Scientist: The starting design is a 93-residue minibinder against the thiosulfate sulfurtransferase GlpE from Roseburia.

Target sequence: MAFYTIYPRDIQNICFQKRVRVVDIREPQEYRKYHYPGAVNIPYSDEDSWCCRFSKYRPLLLYCEYGSTSLLAARKLGKEGYEVYTVIGGANAMQEQLRR

Starting binder: GKSPADQLADKYIKLLEGLKKMPKEELAKLGSKALDILMKFLIKGAKHASPKYKSKLSIAIHEFVRKNNDLFDEDDDESEEEAEAKVKKIILN

Here is the predicted structure of the unmutated complex.
Amino acid sequence: MAFYTIYPRDIQNICFQKRVRVVDIREPQEYRKYHYPGAVNIPYSDEDSWCCRFSKYRPLLLYCEYGSTSLLAARKLGKEGYEVYTVIGGANAMQEQLRR
Amino acid sequence: GKSPADQLADKYIKLLEGLKKMPKEELAKLGSKALDILMKFLIKGAKHASPKYKSKLSIAIHEFVRKNNDLFDEDDDESEEEAEAKVKKIILN
């Protein structure tokens, strides 16, 4: 059970190909300022119960602000048997792509 | 002109560059628990860095994990204490 790292430019294709559930793991304040269209906000927590928020029914695509926290979260979920993608550079990089 | 927080993040970026130069066999001796603890430590230590340095460090961490993904996925029966001791040696050197 492995996780995958992707670049912001790959999100659209992965969403199209795999019916992923897009999850913003930042605090609600940041989510309200910007979030990927259709993303749900499930703020990250070190508590084991955080992983229970997710169904294995759909692959997951996680992002945080800069990509580091979502990398750790994706690794944790991958060990639990989820199919998980995480975005290199996080919301910061996703927003920079839009400004181009 | 870097802030102390940016200097620390830069130090962590350079530490990752050094680890990338290690023979894969030597890197594998750390074990997946120590690698995971190290990544967590680098992220926490850089939490006060500027957006520029947080972004640089995050990219460096992602590239390191992508290159060494197999080492992060290996089973590791090492104790958390043993893994933490390895991480402390890496950080303090």

How does it sit on the target?

Colleague: The structures and binding effects here are all computed, with none measured experimentally. The binder uses two helices. From helix 3, Asp36 forms a salt bridge with target Arg75, while Lys40 and Ile43 rest against target Leu72. From helix 4, Pro51, Lys54, Ser55 and Ser58 gather around target Tyr66. Binder His62 hydrogen-bonds to the backbone of target Gly67, and farther along, binder Val65 meets target Phe3 and Leu71, binder Arg66 meets target Tyr7, and binder Phe72 meets target Arg75.

Scientist: Is the S58H variant expected to keep, gain or lose binding?

Colleague: Likely to lose binding. Binder Ser58 hydrogen-bonds to the backbone of target Tyr66 and Ser68. Histidine still touches both but bonds only to Ser68. New contacts appear elsewhere, including a salt bridge from binder Lys40 to target Asp46, while binder Ile43 leaves target Leu72. The ring may be too large to fit without disturbing its neighbors.

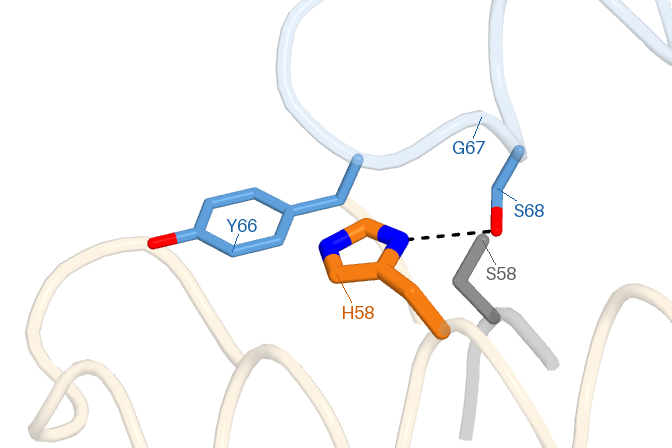
S58H beside target Tyr66, Gly67 and Ser68, with the old side chain gray, the new one orange and target residues blue. Each close-up shows one of several predicted models, with close polar atoms joined by dashes; a bond that most other predictions lack is treated as absent in the text.

Scientist: If the binder carried L30I+S58D+N69E, would its binding get stronger?

Colleague: No, it is predicted to weaken greatly, and no reliable bound arrangement emerges. Originally, binder Leu30 in helix 2 has no lasting target contact, and Asn69 in helix 4 only grazes target Phe3. Aspartate at 58 might put a charge against the target backbone, but the three effects cannot be separated.

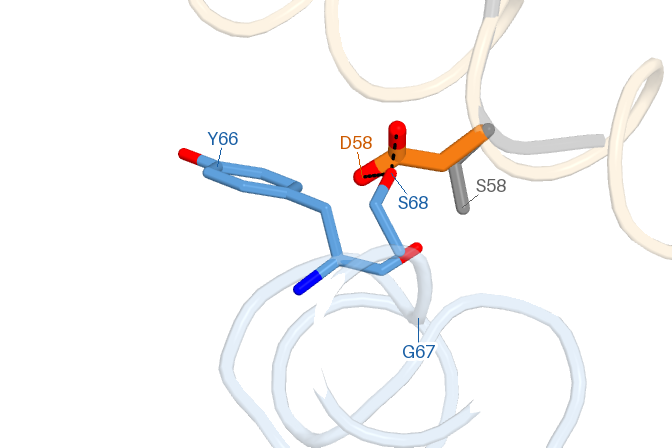
S58D beside target Tyr66, Gly67 and Ser68.

Scientist: Describe the change in predicted affinity resulting from D36N+I43E+D73E.

Colleague: Predicted affinity falls sharply, and the binder's placement becomes uncertain. D36N removes the charge that pairs with target Arg75, and I43E puts a carboxylate where a hydrocarbon meets target Leu72. Either could be costly. Binder Asp73, in helix 4, only brushes target Phe3 beforehand, and its substitution keeps the charge.

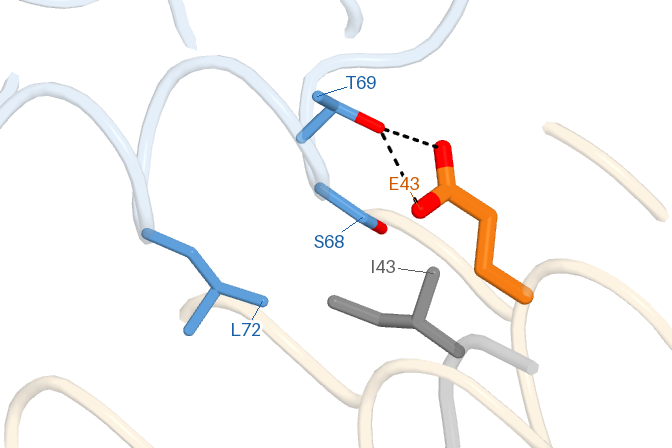
I43E beside target Ser68, Thr69 and Leu72.

Scientist: Is S32E+S58E+R66S harmful or helpful?

Colleague: Harmful, according to the prediction. Binder Ser32 in helix 3 has no stable contact to lose, but the other substitutions replace the serine bonded to target Ser68 and the arginine lying against target Tyr7. Without a dependable model of the new complex, the cause stays open.

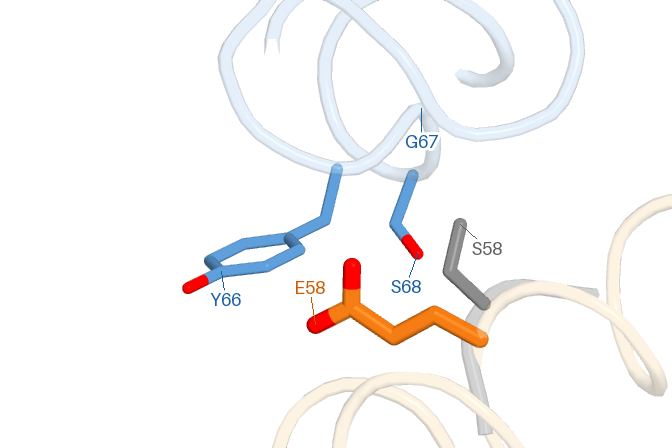
S58E beside target Tyr66, Gly67 and Ser68.

Scientist: Is binding better after I43V, or not?

Colleague: Predicted to be far better, and this becomes the working design. Valine, one carbon smaller, keeps isoleucine's contacts with target Ser68 and Leu72. A turn away on helix 3, binder Met39 now settles against target Leu71, Leu72 and Arg75. The trim plausibly lets methionine reach that largely nonpolar patch, outweighing losses such as the bond from binder Ser58 to the backbone of target Tyr66.

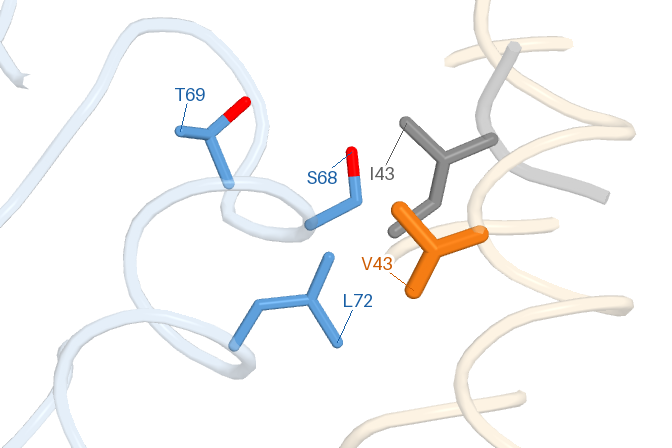
I43V beside target Ser68, Thr69 and Leu72.

Scientist: Should adding A46Y keep, gain or lose binding?

Colleague: It is expected to lose a great deal. Binder Ala46, in helix 3, hardly reaches target Ser68. Tyrosine makes fuller contact there, but binder Met39 comes away from target Leu71, Leu72 and Arg75. The large ring may prop the helix off that patch.

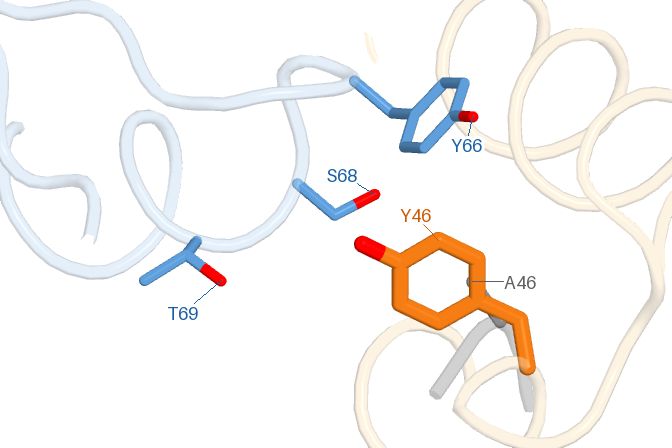
A46Y beside target Tyr66, Ser68 and Thr69.

Scientist: Would S58D alone make the working design bind more strongly?

Colleague: No, modeled binding is much weaker. Aspartate keeps serine's contacts with target Tyr66 and Ser68, adds Gly67 and bonds to the Ser68 backbone. Along helix 4, however, binder Ile59 loses target Ile88, His62 loses target Thr86, and Glu63 loses its hydrogen bond to target Tyr7. Accommodating a charge here seems to cost the rest of the helix its fit.

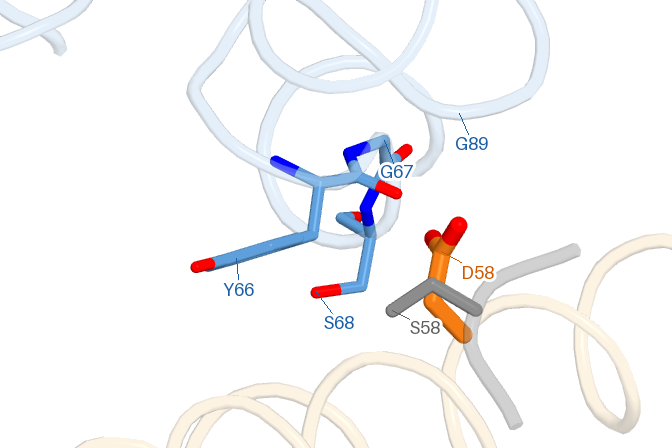
S58D beside target Tyr66, Gly67, Ser68 and Gly89.

Scientist: What happens to predicted affinity with M39L+S58V+H62V?

Colleague: It falls steeply. Binder Leu39 holds target Leu72 and Arg75 but misses Leu71, while binder Val58 adds a contact with target Gly67. At binder position 62, histidine bonds to the target's Gly67 backbone and touches Leu71, Thr86 and Ile88, whereas valine reaches only Ile88. That loss is a reasonable suspect, though it is not isolated.

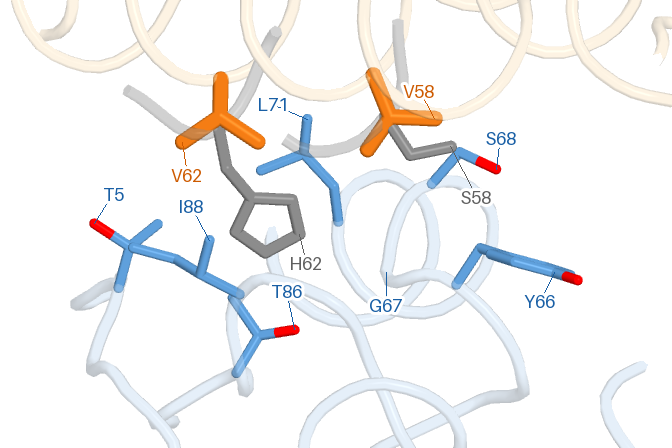
H62V and S58V among target Thr5, Tyr66, Gly67, Ser68, Leu71, Thr86 and Ile88.

Scientist: Does D36W+M39S+V65I help or harm?

Colleague: It is predicted to do considerable harm. Binder Trp36 touches target Met1, Phe3 and Arg75, but gives up aspartate's salt bridges to target Arg75 and Lys79. Binder Ser39 loses methionine's hold on the target, and Ile65 keeps target Leu71 but loses Phe3. Lost charge pairing and lost nonpolar contact could both contribute.

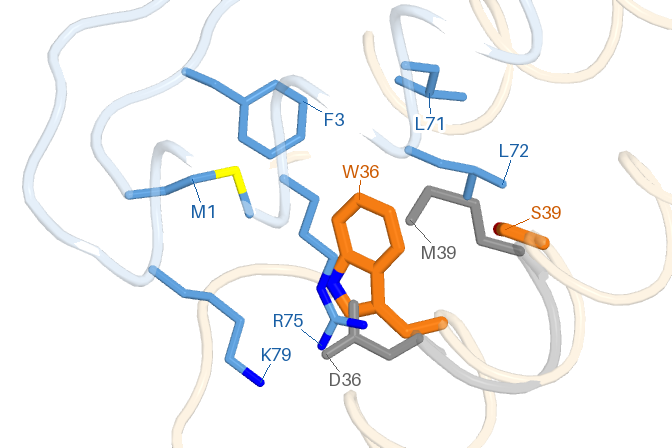
D36W and M39S among target Met1, Phe3, Leu71, Leu72, Arg75 and Lys79.

Scientist: Is binding better after S58W?

Colleague: No, it is computed to be far worse. Serine fits against target Tyr66 and Ser68, whereas the tryptophan variant cannot be placed with confidence. There is probably too little room for so large a ring.

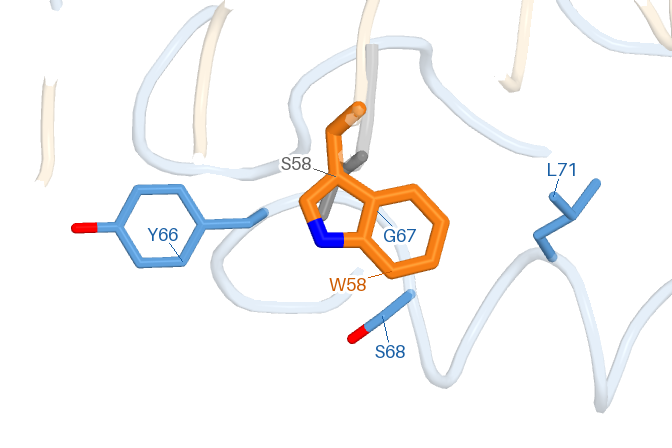
S58W beside target Tyr66, Gly67, Ser68 and Leu71.

Scientist: Is K54W expected to keep, gain or lose binding?

Colleague: Expected to lose it, by a wide margin. Tryptophan retains lysine's contact with target Tyr66 and adds Ser68. Farther along helix 4, binder Glu63 and Arg66 both lose target Tyr7, and binder Asn69 loses a hydrogen bond to the backbone of target Phe3. Bulk near one end of the helix may unsettle the other.

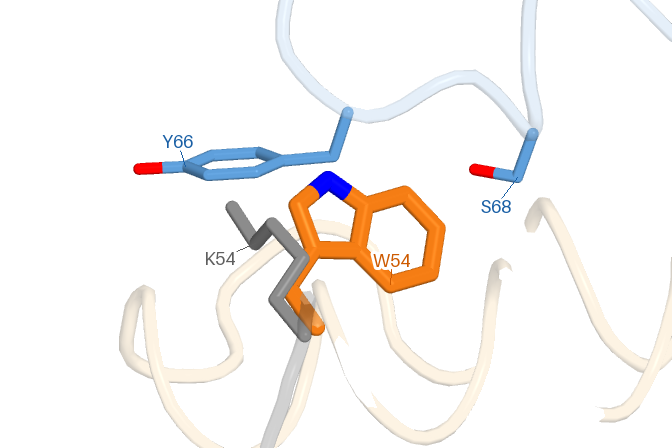
K54W beside target Tyr66 and Ser68.

Scientist: If the binder carried M39Y, would it bind more tightly?

Colleague: No, much more weakly in the prediction. Tyrosine reaches the same target residues as methionine and even hydrogen-bonds to the backbone of target Leu71 and Leu72. Yet binder Val43 loses target Leu72, Asn69 loses its bond to target Phe3, and Asp73 loses a salt bridge to target Arg75. Flexible methionine seems to fill this space with less disruption than a rigid ring.

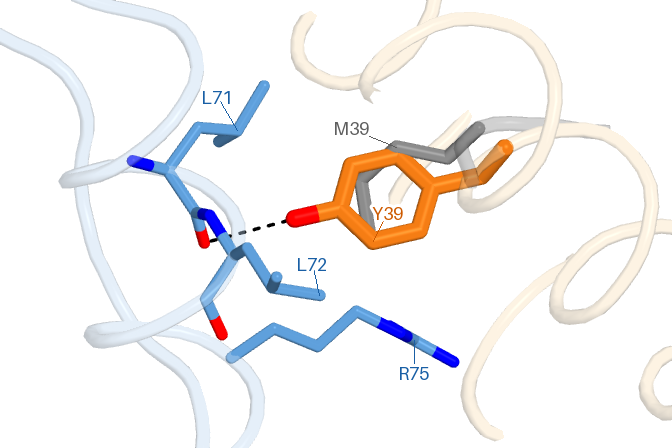
M39Y beside target Leu71, Leu72 and Arg75.

Scientist: Describe how predicted affinity changes with P51W.

Colleague: It falls. Early in helix 4, proline and tryptophan alike only skim target Tyr66, so the added bulk buys little. Binder Asp36 gains packing against target Arg75, while binder Asn69 loses its bond to target Phe3. The local contacts do not explain the decline.

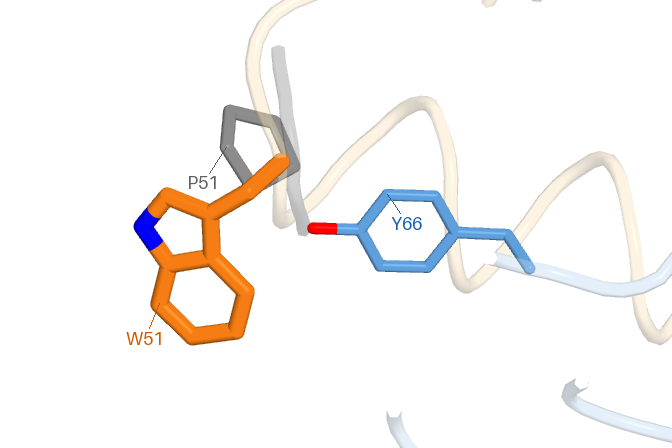
P51W beside target Tyr66.

Scientist: Is F72W harmful or helpful?

Colleague: Helpful, the prediction suggests, and it joins I43V in the working design. Binder Phe72 lies against target Arg75, and tryptophan spans both that residue and target Phe3. Binder Asp36 also gains packing against Arg75, although binder Asp73 loses its salt bridge there. The broader ring appears to suit a surface made of an aromatic group and a long arginine side chain.

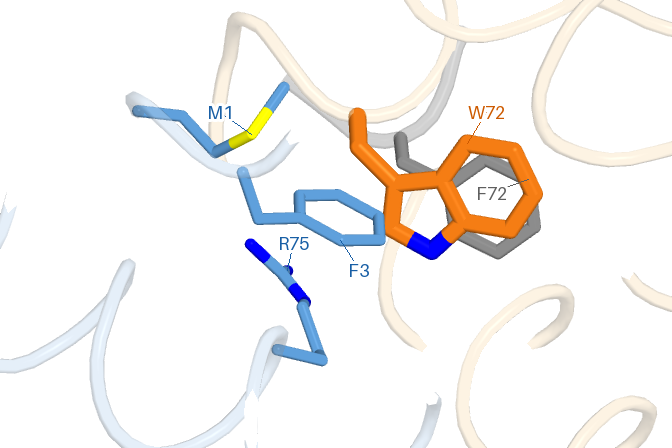
F72W beside target Met1, Phe3 and Arg75.

Scientist: Would N69V be expected to keep, gain or lose binding?

Colleague: A large loss is expected. Binder Asn69 hydrogen-bonds to the backbone of target Phe3. Valine's side chain cannot, and it scarcely reaches that residue. Binder Trp72 also loses Phe3, and binder Ile59 leaves target Ile88 and Gly89. In this setting, a polar anchor seems to go without any packing to replace it.

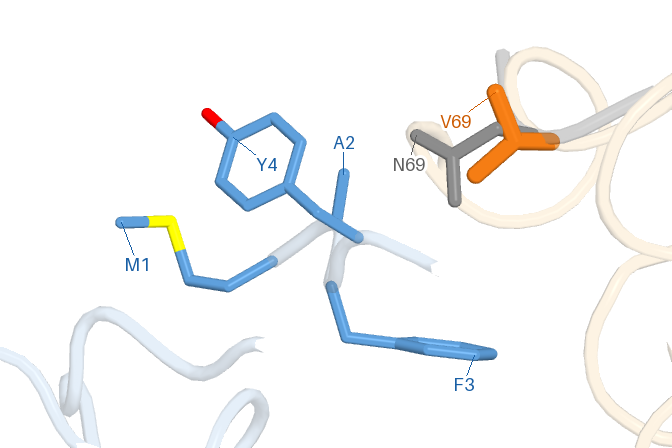
N69V beside target Met1, Ala2, Phe3 and Tyr4.

Scientist: Would V65P strengthen binding?

Colleague: No, predicted binding weakens severely. Binder Val65 sits against target Phe3 and Leu71, and proline holds neither. The whole binder shifts, with Asp36 and Met39 losing their packing against target Arg75. Proline lacks the backbone hydrogen-bond donor that the middle of a helix needs, so it may distort helix 4.

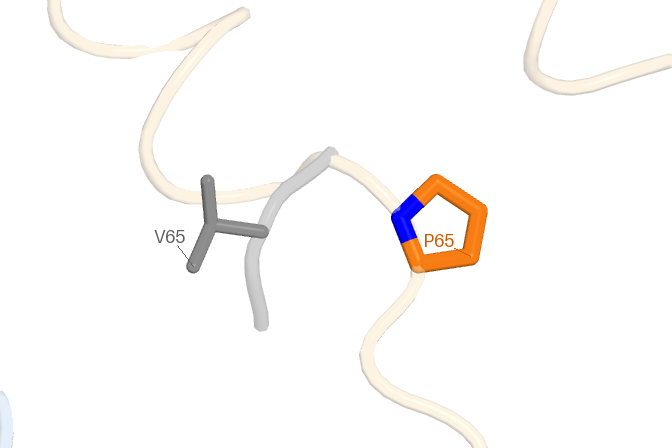
V65P, with the old binder laid onto the new pose and no target residue close enough to be drawn.

Scientist: How does predicted affinity respond to K47D+S58V+N69V?

Colleague: It rises, and all three are carried forward. Binder position 47, in helix 3, makes no lasting contact as either residue. Binder Val58 trades serine's contact with target Tyr66 and hydrogen bond to Ser68 for packing against Gly67 and Ser68. Binder Val69 gives up the backbone bond to target Phe3 but now rests against that residue. Binder His62 and Arg66 gain contacts with target Thr5, while binder Ile61 loses target Leu71 and His62 loses target Thr86. Since N69V alone fares badly, and S58V also appears in a losing combination, the benefit seems to depend on context, and no single substitution can claim it.

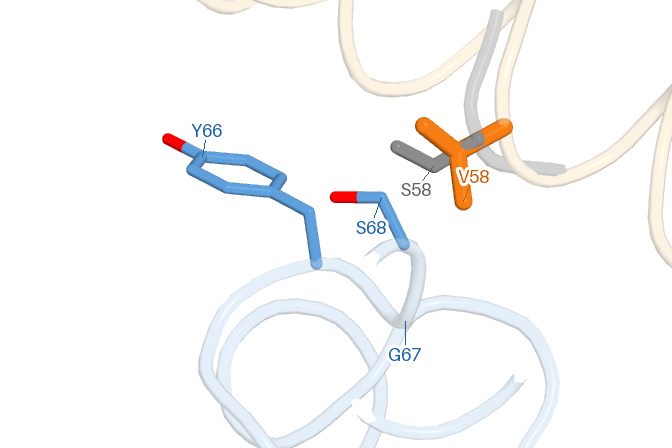
S58V beside target Tyr66, Gly67 and Ser68.

Scientist: Which design comes out best overall?

Colleague: The one carrying I43V+K47D+S58V+N69V+F72W. It is predicted to bind far better than the starting design, and its interface is modeled with confidence.

Final binder: GKSPADQLADKYIKLLEGLKKMPKEELAKLGSKALDILMKFLVKGADHASPKYKSKLVIAIHEFVRKNVDLWDEDDDESEEEAEAKVKKIILN

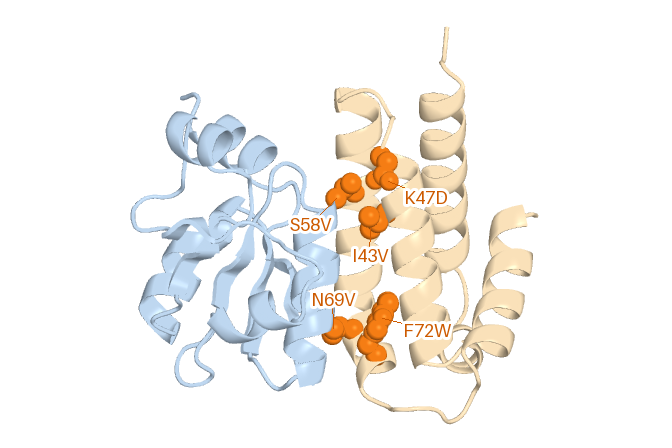
The whole final complex, with the target pale blue, the binder pale orange and side chains that differ from the start as orange spheres.

Scientist: What does this target want from a binder?

Colleague: On binder helix 3, the predictions favor an acid at 36 to pair with target Arg75 and Lys79, a flexible methionine at 39 across target Leu71, Leu72 and Arg75, and a compact valine at 43 against target Ser68 and Leu72.

On helix 4, they favor a small, uncharged residue at 58 beside target Gly67 and Ser68, histidine at 62 bonding to target Gly67 and Thr5, and Glu63 and Arg66 engaging target Tyr7. Around target Phe3, they favor valine at 65 and tryptophan at 72. Position 69 can hydrogen-bond as asparagine or pack as valine, though valine is favored only alongside K47D and S58V.

They disfavor acids or rings at binder position 58, large aromatics at 39, 46, 51 and 54, and proline at 65. Several of those substitutions add local contacts while predicted binding falls, so judge each new contact by what happens along the rest of both helices.